The target was a protein disulfide oxidoreductase from Shewanella sp. SNU WT4.

Target sequence: MFLISTYMQRHMISGAAPELSGQTSLHAPFILQSDPEPTLIYFWGTWCPACRMTSPAVNDLSKDNAVVSVAVSSGSNDDINQFMLSHDYQFAVINDDGELSKRWGAHALPAIYIVKQGEVQWVTSGVTSGWGLKVRMWLSQWL

Starting nanobody, numbered sequentially along the chain: EVQLVESGGGVVQPGGSLRLSCVASRIYSTPYKMAWYRQTPGNQRDWLATITARGKLRYADSVKGRFTVSRDNAKNTVYLQMNSLRPEDTALYYCRDRTRYYWGQGTLVTVSS

Predicted structure:
């Protein structure tokens, strides 16, 4: 498990966070800022079975934390919005045709980045526990 | 398409108080995180305060101690209580859904004699 996780993460971006900007699936403009508070960035797809295990934890974190997501190859904005409604998810979704996932190195989904002050603080790929995410977000606020 | 509607803006004298309301009228669910911003002509929107679903509060230093944010989940409403108002608080005030990043349309506050 550890060696597989490390291998899957080998292409993920570290250091200075790349640009993340665009319109959400609800047509709201979003630009990732160099905020002092951490932002969780969640790369996923509606087609992704492993993402079904991670998305509930991401949605719960979005209740108190800055969260934005990128849905890769997940159809139209309407398809994404209907998916979010049916699952009662609120986190923002940027519809990606592959450019954002490539720029961030998010080749294996689900992929999660925690960014603070323009720097990537933590990365993961694959299924991640809800507690592990909560701890990482909490630690990122103090580090 | 129903989004966020601010109200309660108006003209008030320096030292006065005003309470702004932001009603989130959506068919899905009440936004988890809401924030207040303000904007003067020619400038970017300034963040003022944030309130989360679990009641976590954050304030900008410029308004800390004078402005209070609160929410009433039963009414799907977020409030900004503004006390000790100054002429420099004159601005267009916006609420924002910080979960989905929607903006309201704004309500004007004018502080003048």
């Amino acid at each position: 498990m550890f060696l597989i996780s490390t291998y899957m993460q080998r292409h993920m971006i570290s250091g200075a966070a790349p640009e993340l900007s665009g319109q959400t699936s609800l047509h709201a403009p979003f630009i990732l800022q160099s905020d002092p508070e951490p932002t969780l960035i969640y790369f996923w797809g509606t087609w992704c079975p492993a993402c079904r295990m991670t998305s509930p934890a991401v949605n719960d974190l979005s209740k108190d934390n800055a969260v934005v997501s990128v849905a890769v190859s997940s159809g139209s904005n309407d398809d994404i919005n209907q998916f979010m409604l049916s699952h009662d998810y609120q986190f923002a979704v940027i519809n990606d045709d592959g450019e954002l996932s490539k720029r961030w190195g998010a080749h294996a989904l689900p992929a999660i980045y925690i960014v603070k002050q323009g720097e990537v603080q933590w990365v993961t790929s694959g299924v991640t526990s809800g507690w592990g995410l909560k701890v990482r977000m909490w630690l990122s606020q103090w580090l | 398409e129903v989004q966020l509607v601010e109200s309660g803006g108006g003209v008030v004298q320096p030292g006065g108080s005003l309470r702004l309301s932001c009603v989130a009228s959506r068919i899905y669910s009440t936004p988890y995180k809401m924030a207040w911003y303000r904007q003067t002509p020619g400038n970017q929107r300034d963040w003022l305060a944030t309130i989360t679903a679990r009641g976590k509060l954050r304030y900008a230093d410029s308004v800390k101690g004078r402005f209070t944010v609160s929410r009433d989940n039963a009414k799907n409403t977020v409030y900004l209580q503004m006390n000790s108002l100054r002429p420099e608080d004159t601005a267009l005030y916006y609420c924002r859904d910080r979960t989905r990043y929607y903006w309201g349309q704004g309500t004007l506050v004018t502080v003048s004699s």

All structures and binding outcomes described here were computed, and none came from experiment.

The first candidate changed Y to H at position 28, in CDR1, and the modelled interface was essentially unchanged. The tyrosine had rested against target L85, which the smaller histidine only grazed, so that contact seemed to contribute little. The starting design remained the parent.

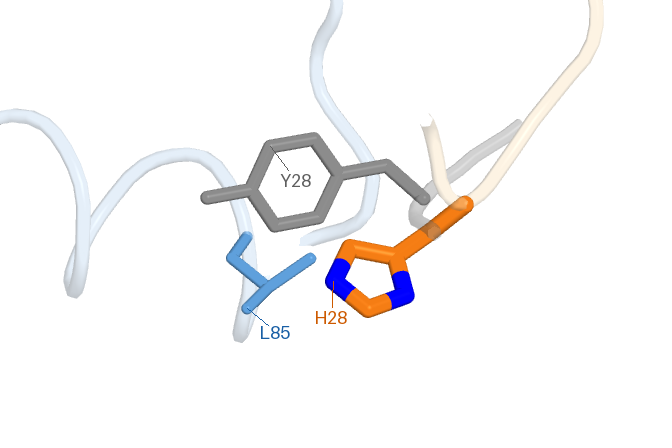
Y to H at position 28 beside target L85, with the old side chain gray, the new one orange and the target blue. Dashes in these pictures mark polar contacts in a single prediction; the description keeps to bonds found in a majority of the models.

Mutating K to I at position 33, also in CDR1, was predicted to stabilize the complex, and this candidate became the parent. Both side chains lay against target K63, D64 and N65, where a helix runs into a loop. Lysine had made no salt bridge there, and isoleucine probably covered the same surface with less flexibility and no charge to bury.

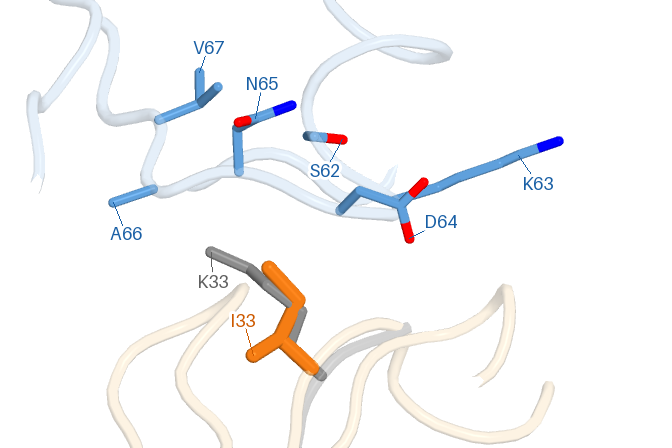
K to I at position 33, near target K63, D64 and N65.

With Y to T at position 32, R to Q at position 58 and Y to M at position 101, the modelled interface deteriorated sharply. In CDR1, Y32 had hydrogen-bonded to target N59 and Q90 and leaned on S62 and K63, whereas threonine only brushed Q90. In CDR2, glutamine lost the salt bridge to target E37. In CDR3, methionine kept target F30 but gave up A92 and a hydrogen bond to the V67 backbone. Any of these losses could have mattered.

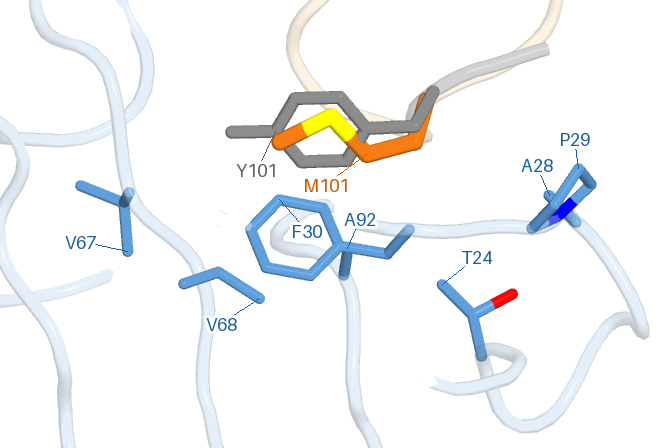
Y to M at position 101, near target F30, V67 and A92.

R to K at position 54, in CDR2, was predicted to destabilize the complex. Arginine had formed salt bridges with D60 and D64 on the target helix, while lysine merely touched D64, and binder A53 lost its backbone hydrogen bond to K63. Charge alone was apparently insufficient without the broad guanidinium group to span both carboxylates.

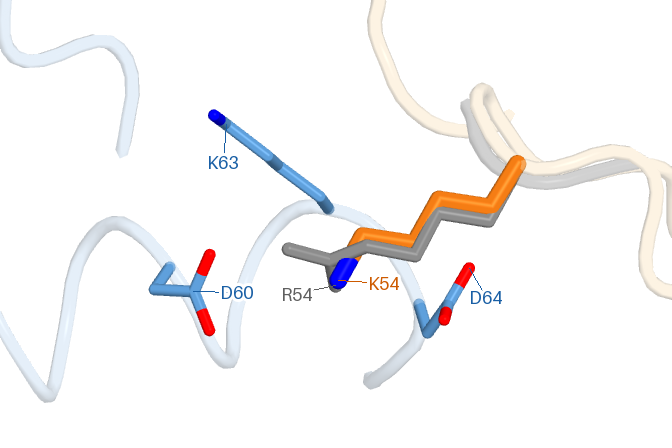
R to K at position 54, with target D60, K63 and D64.

The modelled interface also deteriorated with Y to Q at position 32. Glutamine only skimmed target K63, losing the tyrosine's contacts with N59, S62 and Q90. New hydrogen bonds from framework Y37 and W47 to target D35 and E37 evidently did not compensate.

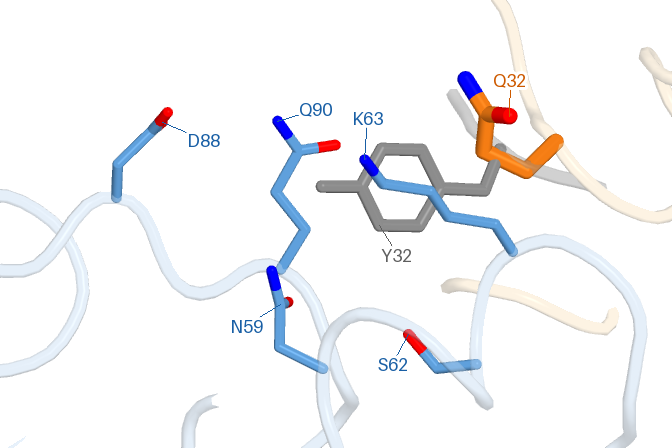
Y to Q at position 32, near target N59, S62, K63 and Q90.

Pairing I to N at position 33 with T to V at position 52 was predicted to destabilize the complex. Asparagine traded isoleucine's packing for a hydrogen bond to the target N65 backbone. In CDR2, valine still touched target D64 but lacked the hydroxyl that had bonded to it. The two effects could not be separated.

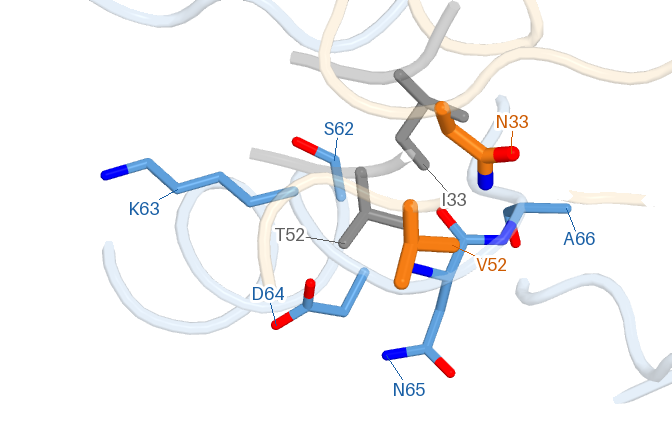
I to N at position 33 and T to V at position 52, beside target K63, D64 and N65.

The next candidate carried I to R at position 33, R to K at position 98 and R to H at position 100, and the modelled interface improved. R33 formed a salt bridge with target E37 and lay along D64, N65 and A66. In CDR3, K98 lost the arginine's faint contacts with target D35 and A66, while H100 gave up a hydrogen bond to Q90 but nestled against both Q90 and L26. All three mutations passed into the new parent, with their individual contributions unresolved.

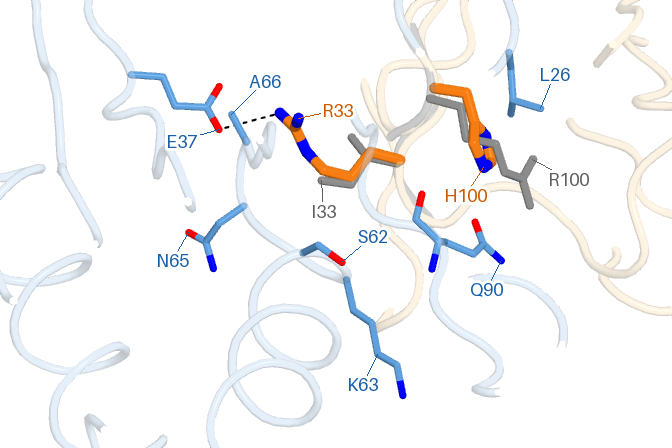
I to R at position 33 and R to H at position 100, with target L26, E37, N65 and Q90.

T to S at position 30, in CDR1, made no appreciable difference to the modelled interface, and the parent stayed. The hydrogen bond to target Q90 came from the binder's backbone, so it presumably did not need threonine's methyl group.

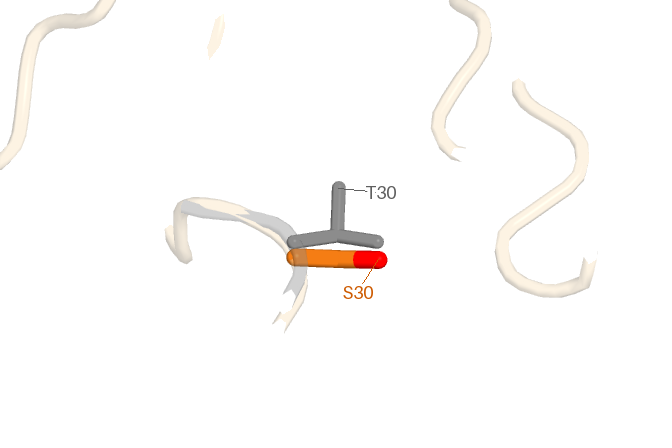
T to S at position 30, with no target residue close enough to be drawn.

Y to I at position 28 was predicted neither to stabilize nor to destabilize the complex, and was not retained. Like histidine before it, isoleucine made only glancing contact with target L85, again suggesting a peripheral position.

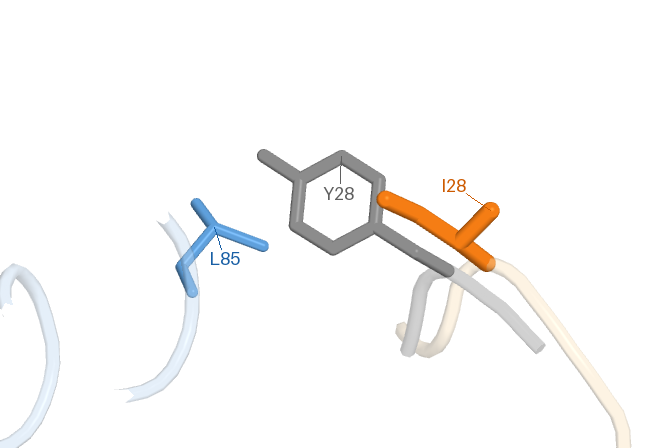
Y to I at position 28, beside target L85.

When A to L at position 53 was combined with Y to L at position 101, the modelled interface deteriorated. L101 kept target F30 and A92 but lost the hydrogen bond to V67. In CDR2, L53 lost alanine's packing and backbone hydrogen bond with target K63, and neighbouring R54 loosened its hold on D60 and D64. Leucine may have been too bulky for so close an approach to the helix.

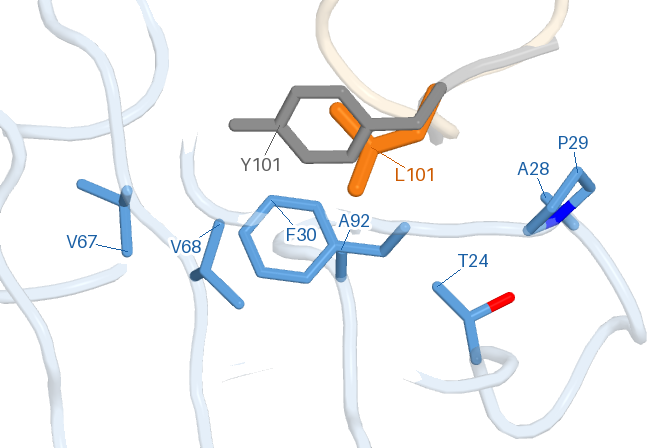
Y to L at position 101, near target F30, V67 and A92.

T to V at position 99, in CDR3, was predicted to destabilize the complex. Both residues sat against target Q90, and the only reported loss was between binder Y32 and target N59. The contacts explained little, though the similar shapes of the two side chains pointed to a role for the hydroxyl.

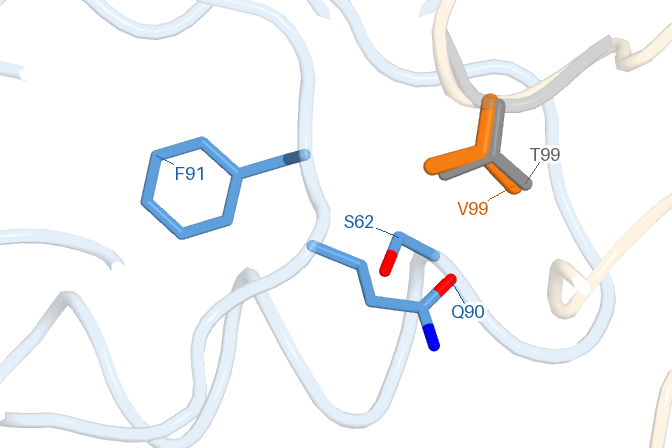
T to V at position 99, near target S62, Q90 and F91.

Three CDR1 mutations, T to V at position 30, P to Y at position 31 and Y to F at position 32, made the modelled interface deteriorate severely. V30 lost the backbone hydrogen bond to target Q90, Y31 lost proline's light touch on it, and F32 held none of the tyrosine's contacts with N59, S62, K63 or Q90. Removing the proline may have reshaped the loop, beyond any cost of the missing tyrosine hydroxyl.

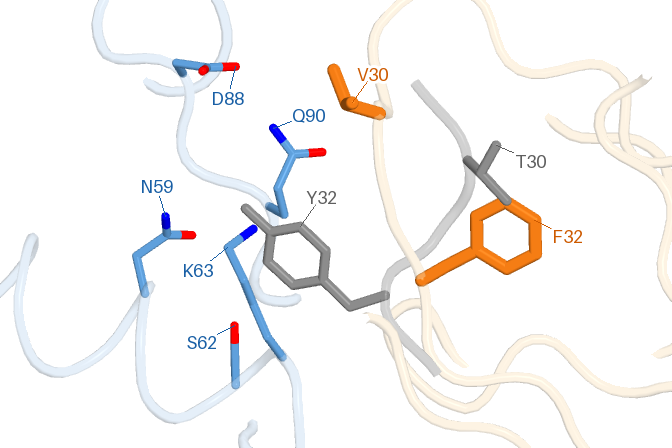
Y to F at position 32 and T to V at position 30, with target N59, S62, K63 and Q90.

A candidate with Y to W at position 32, T to S at position 52 and R to G at position 54 was predicted to destabilize the complex. Tryptophan preserved the tyrosine's packing but not its hydrogen bonds, and serine stopped bonding to target D64. Glycine offered D64 only a backbone hydrogen bond, abandoning the salt bridges to it and D60. That fitted the earlier lysine result, although the blame could have been shared.

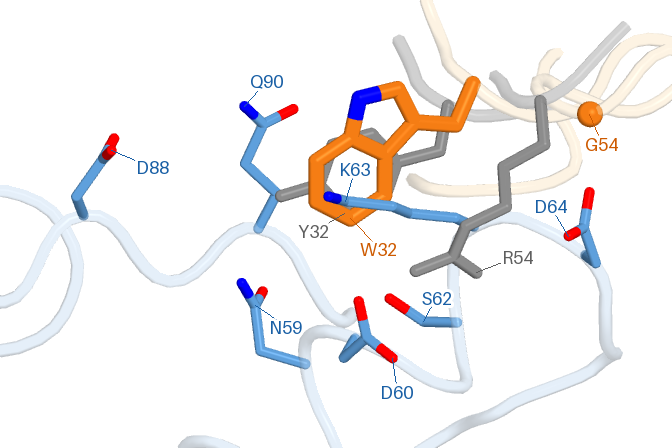
Y to W at position 32 and R to G at position 54, with target N59, D60, K63 and D64.

Reverting R to I at position 33 improved the modelled interface and gave a new parent. Isoleucine surrendered the salt bridge to target E37 and settled back against K63, D64 and N65. Framework Y37 and W47 engaged the target loop from D35 to E37, while binder Y32 let go of N59. Isoleucine had now outperformed both lysine and arginine, so the earlier triple mutant had probably owed its gain to K98, H100 or both.

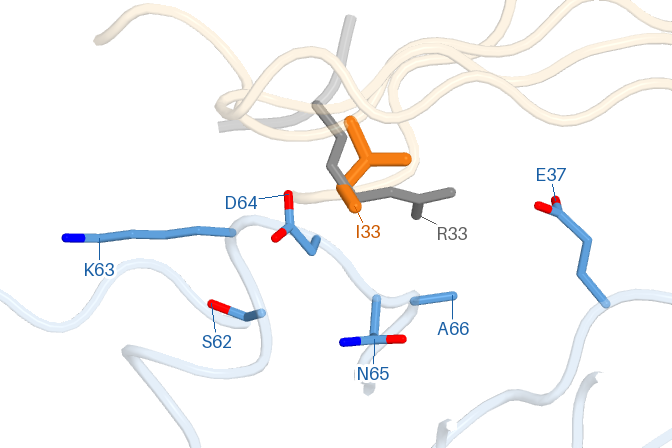
R to I at position 33, near target E37, K63, D64 and N65.

The modelled interface deteriorated with Y to M at position 28 and T to N at position 99. Neither residue at 28 held a steady contact. Asparagine bonded to the target S62 backbone, but lost threonine's contact with Q90 and its backbone hydrogen bond to A92, making position 99 the likelier cause.

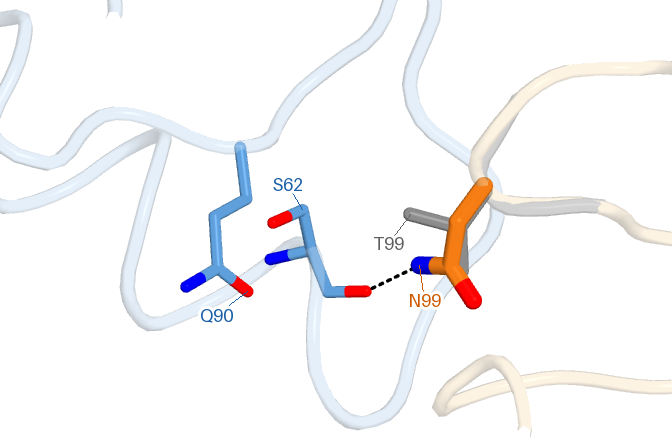
T to N at position 99, with target S62 and Q90.

Together, M to G at position 34 and Y to L at position 101 were predicted to stabilize the complex, and both were carried forward. Position 34, in CDR1, had no stable target contact before or after. Leucine lost the tyrosine's hold on target V67 but fitted against T24, F30, V68 and A92, a largely nonpolar patch suited to an aliphatic side chain. Binder R58 gained a hydrogen bond to the D64 backbone, while Y32 left S62 and K63. Leucine had fared worse alongside L53, so its value may have depended on context, or glycine may have helped indirectly.

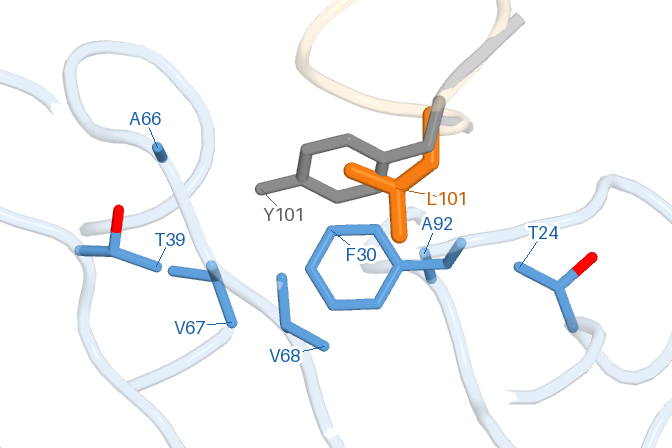
Y to L at position 101, among target T24, F30, V68 and A92.

R to Y at position 58 with L to M at position 101 was predicted to destabilize the complex greatly. Tyrosine replaced none of the arginine's interactions with target E37, D64 and Q141, and methionine kept F30 and A92 but lost T24 and V68. As in the earlier candidate that removed R58 and introduced M101, the lost salt bridge could not be separated from the poorer packing.

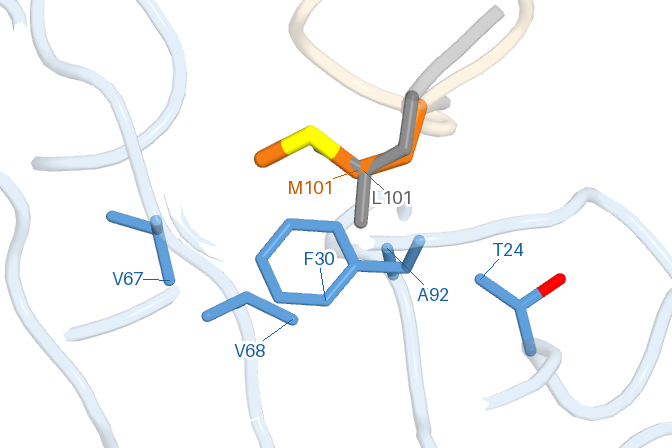
L to M at position 101, near target T24, F30, V68 and A92.

With T to S at position 99, the modelled interface deteriorated. Serine lost the contact with target Q90 and the backbone hydrogen bond to A92, and binder L101 slipped off T24 and A92, despite new CDR3 contacts with Q33, D35 and A66. Taken with the valine result, this suggested that the position needed both threonine's methyl and its hydroxyl.

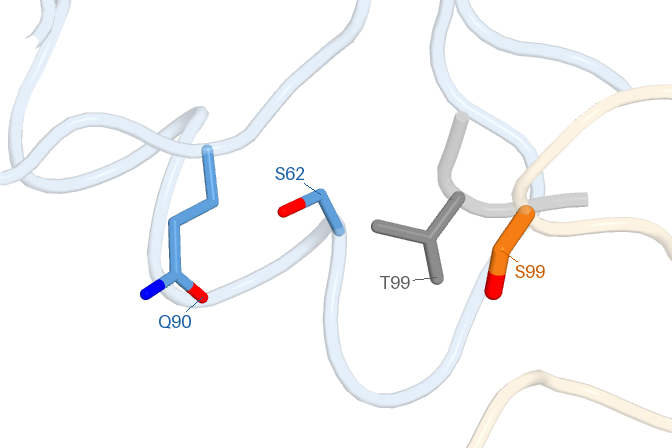
T to S at position 99, near target S62 and Q90.

The best design carried I33, G34, K98, H100 and L101. Its modelled interface was confidently predicted and greatly improved over the start.

Final sequence: EVQLVESGGGVVQPGGSLRLSCVASRIYSTPYIGAWYRQTPGNQRDWLATITARGKLRYADSVKGRFTVSRDNAKNTVYLQMNSLRPEDTALYYCRDKTHLYWGQGTLVTVSS

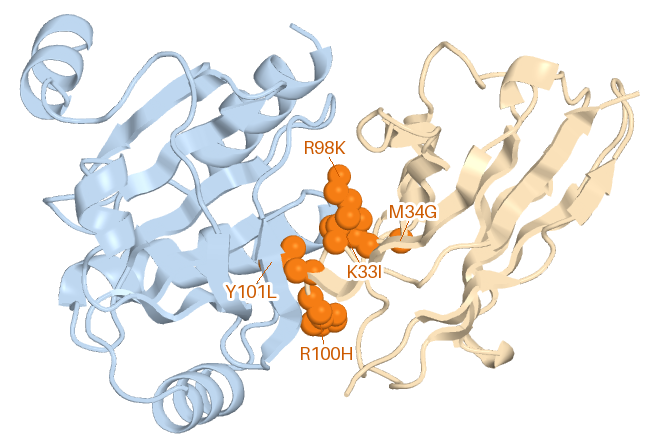
The final complex, with the target pale blue, the binder pale orange and the side chains that differ from the start as orange spheres.

Overall, the predictions favored a binder that met the target's acidic residues with well-placed positive and polar groups. At the helix, this meant R54 bridging D60 and D64, supported by the T52 hydroxyl, K56 and a small A53 close to K63. At the loop bearing D35 and E37, it meant R58 and K98, with hydrogen bonds from Y37, W47 and T50. Nonpolar side chains suited two other places: isoleucine at binder position 33, against target K63 to N65, and leucine at 101, accompanied by G34, on the patch around F30. Threonine was preferred at 99, beside target Q90 and A92.

The predictions argued against lysine or arginine at 33, even lysine at 54, and replacing T99. Less certainly, since other mutations came with them, they disfavored bulk at 53 and the loss of R58. Every candidate that replaced Y32 fared worse, although its contacts had faded in the final model, while position 28 and serine at 30 made little difference.